A phenylalanine at the end of a strand marks one edge of this site, with strands, loops and short helices making up the rest. The target was a VOC domain-containing protein from a Gammaproteobacteria bacterium, and the binder was a 69-residue helical miniprotein.

Target sequence: MPKTISSVMKINIRARSKDRINLLLKDMLGGEPGPDRGANTIGDFEGAFINVGGVVFDVMVPTDPNGGLAKVIDRHGEGIDSICFAVEDMDYTRNVLAEHGIEFARYREFNGNRIAFVHPRDASGISLEFIQQPEEGAGSEGGP

Starting binder: SDDDFDESMKIRMLGYFLGQQLAEMKKMTKEEQEEALKKLAEELETNFDVSEEDTKRYVKQIAEILKNQ

This is the structural model for those sequences.
């Protein structure tokens, strides 16, 4: 049978302080640096992957206290931004959710990746991300 | 009505897009990079609702990274 998702891909984190989140995830919990996805400082934030116990944490830290991410953290706090699921068939995933009255809040395609979000209002307070990666043999650099 | 989650989704998608663009541009010639930077600016303003001011800043950031690689 087709599956709505194939796996949990990563946990997305909003964090205010690079030093504090690294202390927690790396020093205290033994996290290791994840794959380098290109430049970590573009736009108003710095990003990093940290692998903790086999789970990838995708951390975003603001570099501009007046930027968009800093404002989100000021208003909503630090924490889990969203949970990301790997998807083999985004159209199937969309259709399953639509059968239950849930629509993507955002959808974009970038360089073969199909990326969708569901607002926590529609998902029991959990912000959901779904990513269908390009087929095998496509480049893996710079992607989500 | 909850702008924070919408803004957070937009920020994360923008980060993915910029990172993917940089990774692809690192594989290009200098001439191809210049053309790609022009297309990037158009995409940011058109599809990501990025202001002209922020677009110039983000394009400059990527250009500097490419120059120093």
């Amino acid at each position: 049978m087709p599956k709505t998702i194939s796996s949990v891909m990563k946990i997305n984190i909003r964090a205010r302080s690079k030093d504090r989140i690294n202390l927690l995830l790396k020093d205290m919990l033994g996290g290791e640096p994840g794959p380098d996805r290109g430049a970590n400082t573009i736009g108003d934030f710095e990003g990093a992957f940290i692998n903790v116990g086999g789970v990838v944490f995708d951390v975003m830290v603001p570099t501009d206290p007046n930027g968009g991410l800093a404002k989100v953290i000021d208003r909503h706090g630090e924490g889990i931004d969203s949970i990301c699921f790997a998807v083999e068939d985004m159209d199937y995933t969309r259709n399953v959710l639509a059968e239950h009255g849930i629509e993507f809040a955002r959808y974009r395609e970038f360089n073969g990746n199909r990326i969708a979000f569901v607002h926590p209002r529609d998902a029991s307070g959990i912000s959901l991300e779904f990513i269908q990666q390009p087929e095998e043999g496509a480049g893996s650099e710079g992607g989500p | 009505s909850d702008d924070d989650f919408d803004e957070s989704m937009k920020i994360r998608m923008l980060g993915y897009f910029l990172g993917q663009q940089l990774a692809e541009m690192k594989k290009m010639t200098k001439e191809e990079q210049e053309e790609a930077l022009k297309k990037l600016a158009e995409e940011l303003e058109t599809n990501f609702d990025v202001s002209e001011e922020d677009t110039k800043r983000y394009v400059k950031q990527i250009a500097e990274i490419l120059k120093n690689q």

Every structure here was modeled, and every verdict on binding is a prediction drawn from those models rather than a measurement.

At the start, the binder's first helix made most of the contacts. Its F5 lay against target H76, H119 and P120, its M9 and M13 flanked target F117, and its R12 formed salt bridges with target D58 and D81. Farther along, binder Y16 and F17 met target F110, while the third helix covered target I42, G43 and D44. Each variant was made from the best design so far, the incumbent, and mutations always refer to the binder.

## Variant 1: K10P+Y58A

K10P+Y58A was evaluated first, and was predicted to bind more loosely than the incumbent. Binder K10 had rested against target R106 despite their like charges, whereas proline made no steady contact. Alanine at 58 touched target I42 but gave up tyrosine's hydrogen bond to D44. The pose shifted, and binder S8 lost its bond to target D81. Proline disrupts helical hydrogen bonding, making it a plausible culprit, though it was not tested alone.

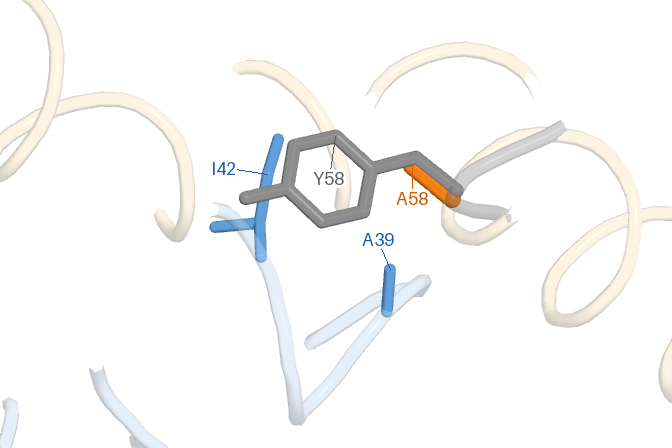
Y58A near target A39 and I42, with the old binder laid onto the new pose, the old side chain gray, the new one orange and target residues blue. The close-ups each come from a single predicted structure, whose polar contacts are dashed; the discussion ignores those that don't recur across predictions.

## Variant 2: Y16F

With Y16F, the binder was predicted to bind more readily, and this became the incumbent. Tyrosine had hydrogen-bonded to target K10 and E129. Phenylalanine lost those bonds, stayed against target F110 and I115, and reached N113 and I131. A plain ring may have settled more comfortably among these mostly nonpolar neighbors.

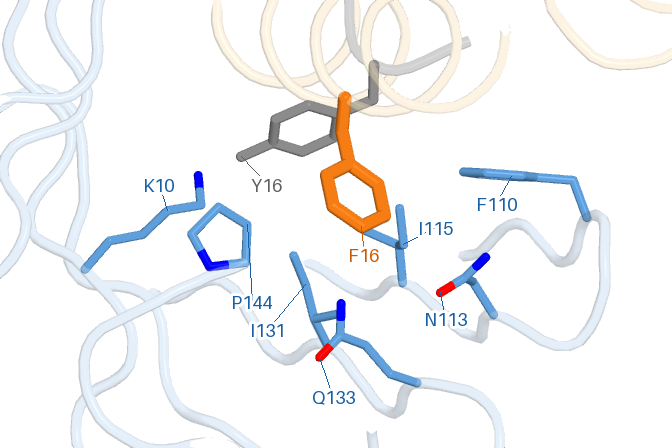
Y16F among target K10, F110, N113, I115 and I131.

## Variant 3: G19E+Q20V

The G19E+Q20V variant was a keeper, with better predicted binding. Glycine had only grazed target R37, while glutamate formed a salt bridge with it. Valine traded glutamine's hydrogen bond to target N113 for packing against F110 and N111, and binder Q21 gained a bond to N111. Charge pairing, nonpolar contact or replacing a helix-weakening glycine could each have helped. Both mutations were carried forward.

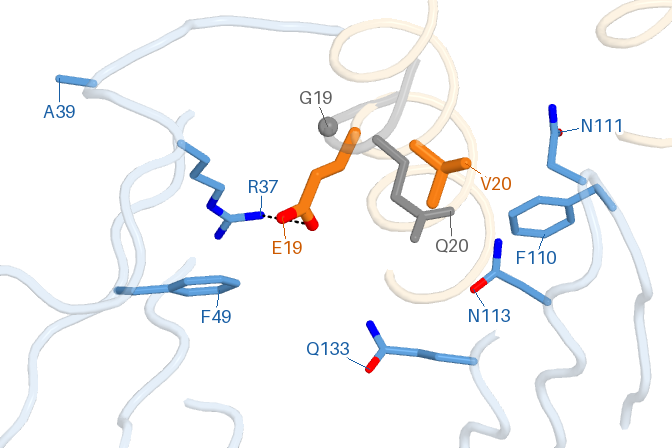
G19E and Q20V near target R37, F110, N111 and N113.

## Variant 4: M13Y+F17V

Predicted binding by M13Y+F17V trailed far behind the incumbent's. Flexible M13 had fitted along target R106, Y107, R108, I115, A116 and F117, but tyrosine retained only R108, I115 and F117. Valine at 17 still touched target F110, with less surface to offer, and binder D6 lost its salt bridge to target R106. A rigid ring at 13, a smaller residue at 17, or both may have spoiled the fit.

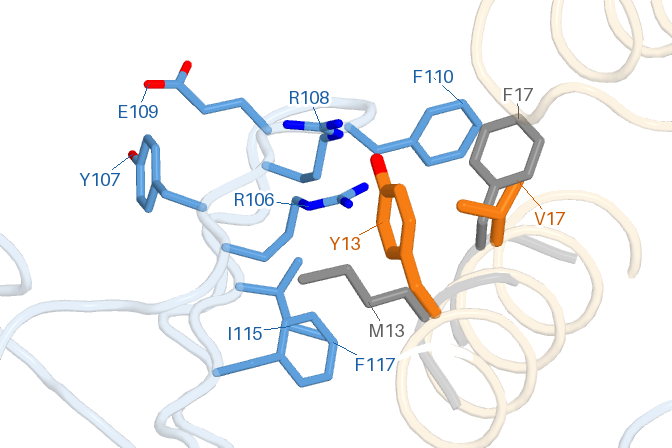
M13Y and F17V beside target R106, Y107, R108, F110, I115 and F117.

## Variant 5: S8D+M9I

S8D+M9I behaved as a compromised binder in the model. Serine had hydrogen-bonded to target D81; aspartate lost that bond and lay against V72 instead, perhaps because the two acids repelled each other. Isoleucine at 9 kept target R106 and F117 but fell short of A105 and H119, which methionine had reached.

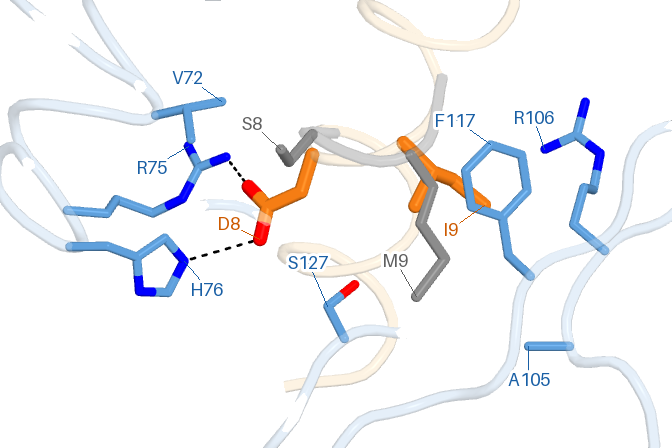
S8D and M9I near target V72, A105, R106 and F117.

## Variant 6: D4S

Next came D4S, predicted to bind as tightly as the incumbent, so it was not adopted. Serine lost the salt bridge to target R75 but still touched R75 and H76 and hydrogen-bonded to H76. The charge pair apparently contributed little, as is common where water competes for both partners.

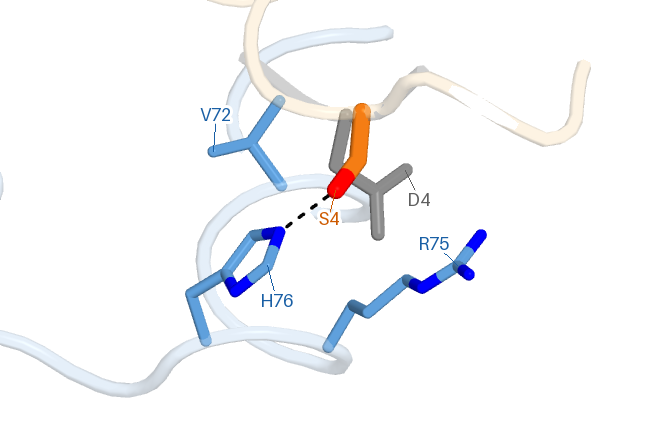
D4S beside target V72, R75 and H76.

## Variant 7: D6E+F16Y

Carrying D6E+F16Y, the binder was expected to bind much as before. Glutamate preserved the salt bridge to target R106. The restored tyrosine kept phenylalanine's neighbors and hydrogen-bonded to target N113 and Q133, different partners from those it had at the start. The earlier benefit of removing its hydroxyl may therefore have depended on the surrounding sequence.

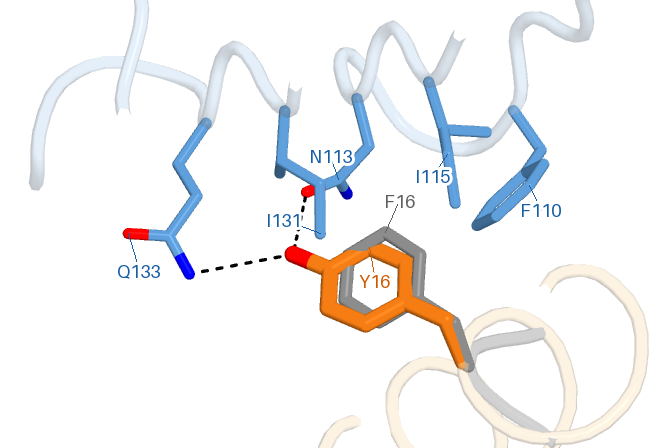
F16Y among target F110, N113, I115, I131 and Q133.

## Variant 8: M9I

M9I alone brought no predicted gain or loss. Isoleucine again kept target R106 and F117 while losing A105 and H119, and binder D6 lost its salt bridge. Since this was tolerated, the setback in variant 5 probably came from S8D, alone or through the combination.

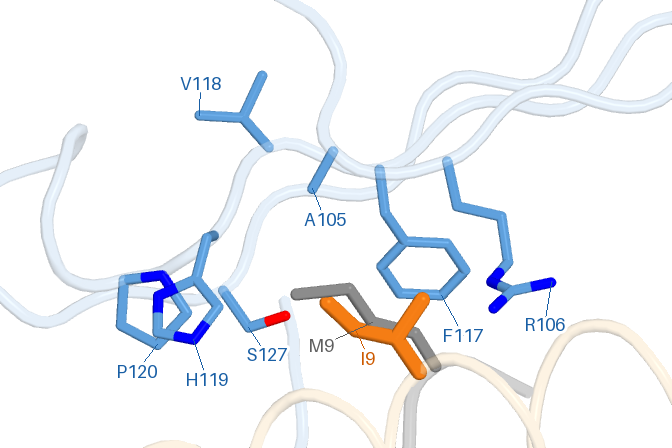
M9I near target A105, R106, F117 and H119.

## Variant 9: N47L+F48H

Computed binding by N47L+F48H resembled the incumbent's. Position 47 kept its hydrogen bond to target R108, a backbone interaction that could survive a change of side chain. Binder F48 had touched target F110, whereas histidine only brushed R108. That aromatic contact seemed dispensable, although a new salt bridge from binder R12 to target E129 may have compensated.

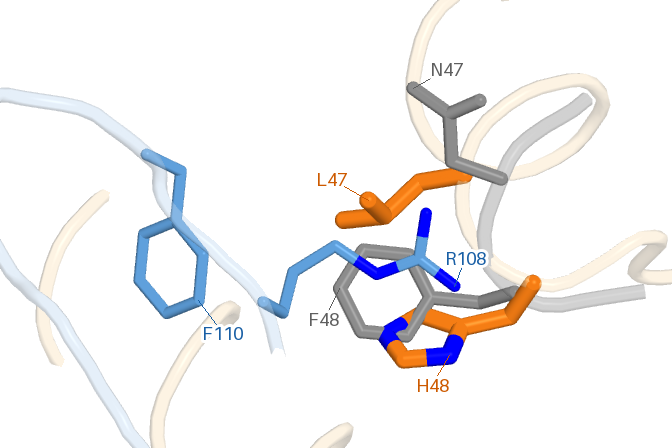
N47L and F48H near target R108 and F110.

## Variant 10: D3Q

D3Q was modeled as equivalent to the incumbent. Neither aspartate nor glutamine made steady contact with the target from this loop, so removing the charge had little to act on.

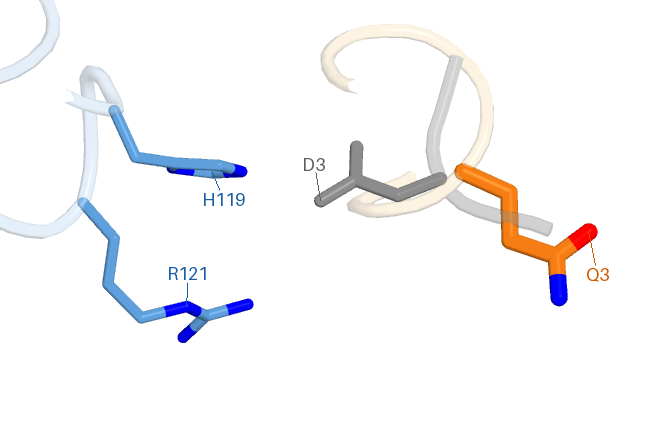
D3Q with target H119 and R121.

## Variant 11: E24D+Y58M

E24D+Y58M was evaluated next, and its predicted binding was about as tight as the incumbent's. Aspartate hydrogen-bonded to target N111, which glutamate had scarcely reached. Methionine lay against target I42 and G43 but lacked tyrosine's bond to D44. The changes may have offset each other, or both may have been minor.

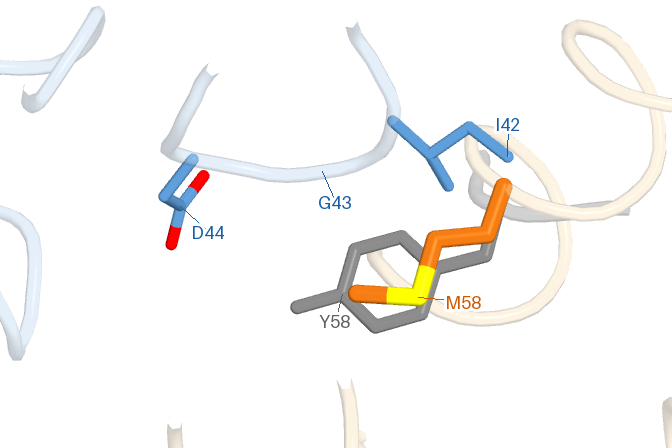
Y58M beside target I42, G43 and D44.

## Variant 12: L18Q+V20Y

With L18Q+V20Y, the binder was predicted to bind far less readily. Leucine had made nonpolar contact with target I42; glutamine turned toward N40 and hydrogen-bonded to the backbone of A39. Tyrosine at 20 left valine's place against target F110 and N111 for N113. The pose shifted, and even binder M9 and K10 lost contacts. Polarity at 18 or bulk at 20 could have unseated the helix.

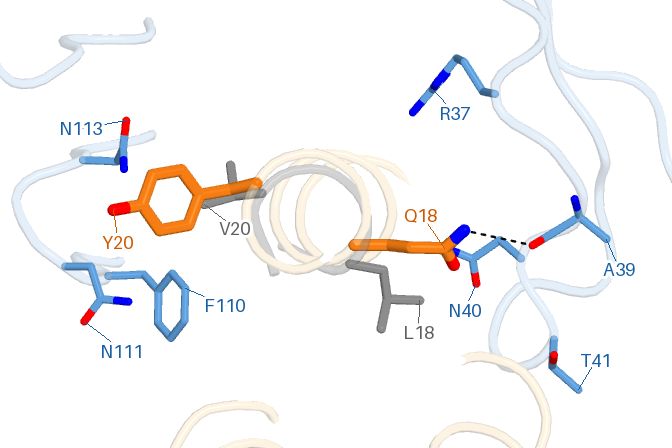
L18Q and V20Y near target A39, N40, F110, N111 and N113.

## Variant 13: Y58D

The Y58D variant neither gained nor lost in predicted binding. Aspartate hardly reached target G43 and dropped tyrosine's bond to D44, and binder R57 also lost its salt bridge to D44. Tyrosine at 58 thus looked unnecessary, which strengthened the suspicion against proline in variant 1.

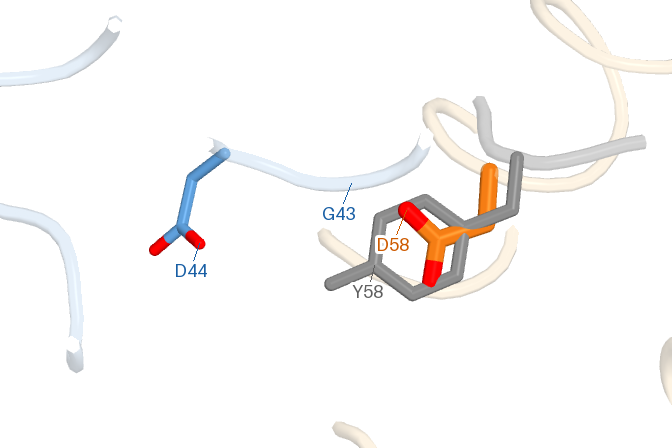
Y58D beside target G43 and D44.

## Variant 14: F17H+R57M

Binding by F17H+R57M was predicted to trail the incumbent's. Histidine still met target F110, while methionine exchanged arginine's salt bridge to target D44 for contact with G43. That bridge had vanished harmlessly in variant 13, so the smaller, more polar ring at 17 was the likelier cause, though this remained an inference.

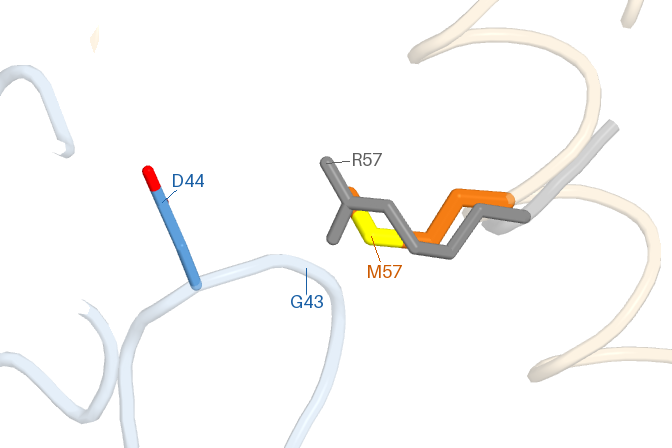
R57M beside target G43 and D44.

## Variant 15: F17Y+L18M

F17Y+L18M behaved as an improved binder in the model and became the incumbent. Tyrosine kept a large ring against target F110, and methionine kept a nonpolar chain against I42. Elsewhere, binder K26 gained a hydrogen bond to the backbone of target G38. Because both mutated positions kept their partners, the contacts did not clearly explain the gain.

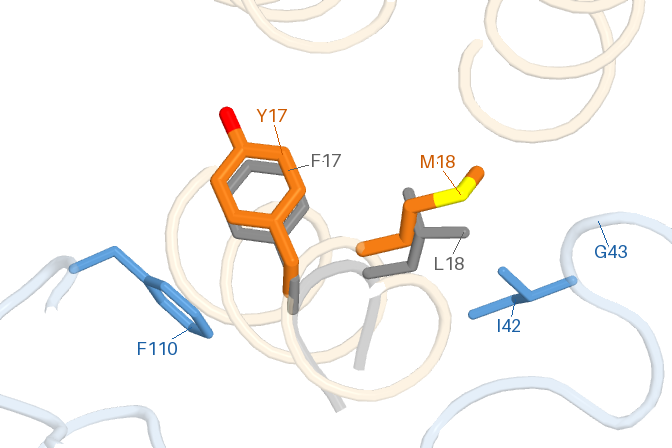
F17Y and L18M with target I42, G43 and F110.

## Variant 16: F16Q+A23L

Then came F16Q+A23L, predicted to bind as tightly as the incumbent. Glutamine left phenylalanine's contacts with target F110, N113, I115 and I131, instead hydrogen-bonding to K10 and E129 and touching P144. Leucine at 23 just brushed target G142, where alanine had made no steady contact. Polar bonds apparently could stand in for nonpolar packing at 16.

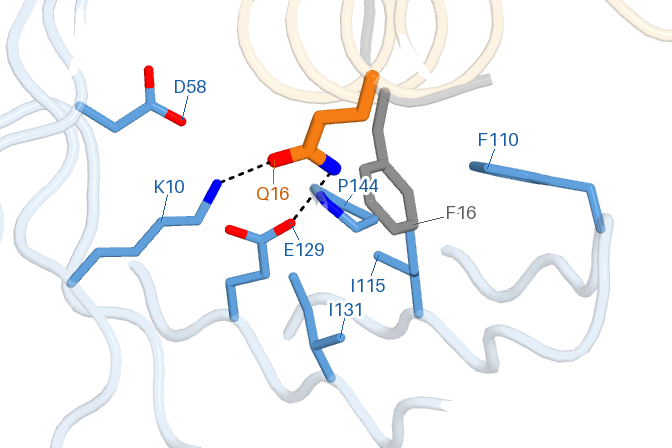
F16Q among target K10, F110, I115, E129, I131 and P144.

## Variant 17: M9E+F48M

Bearing M9E+F48M, the binder was expected to bind less readily. Glutamate formed a salt bridge with target R106, but binder D6 lost its own, and position 9 no longer reached target A105 or H119. Methionine at 48 only skimmed target R108, which phenylalanine had rested against. Since M9I and F48H had been tolerated, placing a charge against target F117 was the more plausible cost.

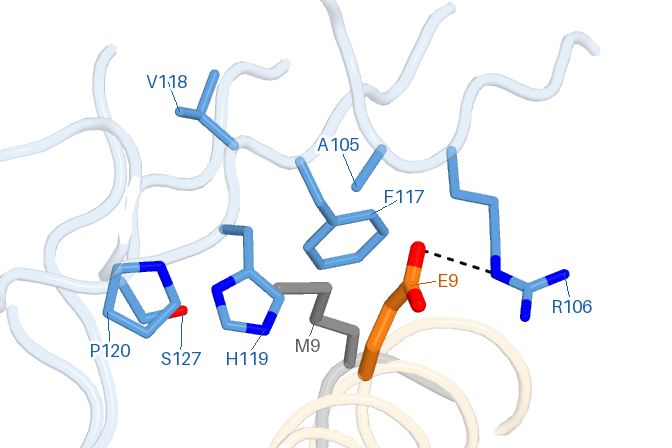
M9E near target A105, R106, F117 and H119.

## Variant 18: E19R+A23V

The E19R+A23V variant left predicted binding about level. Arginine replaced the salt bridge to target R37 with a like-charge contact, but hydrogen-bonded to the backbone of target G143 and P144. Valine gained contact with target E141, as did binder K26 through a salt bridge. These additions at the target's tail may have made up for the lost pairing.

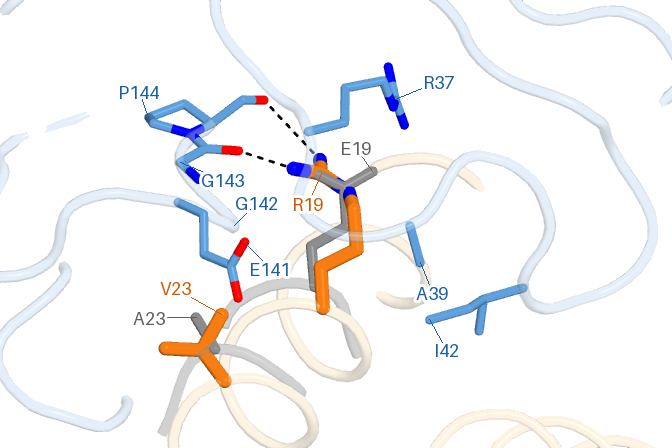
E19R and A23V near target R37, E141, G143 and P144.

## What the predictions favor

The best design overall was variant 15, which carried Y16F+F17Y+L18M+G19E+Q20V. It had a confidently modeled interface and was predicted to bind far better than the starting binder.

Final binder: SDDDFDESMKIRMLGFYMEVQLAEMKKMTKEEQEEALKKLAEELETNFDVSEEDTKRYVKQIAEILKNQ

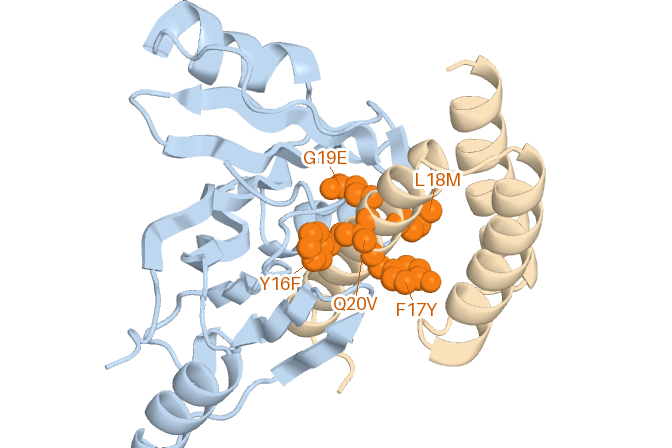
The whole final complex, with the target pale blue, the binder pale orange and side chains that differ from the start shown as orange spheres.

The predictions favored a long, unbroken first helix with well-fitted nonpolar side chains, though paired mutations left many individual preferences uncertain. Around target F117, that meant methionine or isoleucine at binder position 9 and methionine at 13. Target F110 was best served by phenylalanine or tyrosine at 17 and a compact valine at 20, and target I42 by methionine or leucine at 18. Phenylalanine suited position 16, although tyrosine and glutamine matched it in later combinations.

Among polar contacts, the predictions favored serine at binder position 8 facing target D81. Glutamate at 19 complemented target R37, but was replaceable when other contacts formed. Binder F5 and R12 were central to the modeled interface, yet were never mutated, so their importance went untested. Positions 3, 4, 6, 23, 24, 47, 48 and 58 each tolerated change.

The choices to avoid, each seen in a pair with weaker predicted binding, were proline at 10, acids at 8 or 9, bulky rings at 13 or 20, smaller residues at 17 and a polar residue at 18. A new hydrogen bond or salt bridge did not by itself make a better design; the predictions favored keeping the first helix seated across target F117, F110 and I42.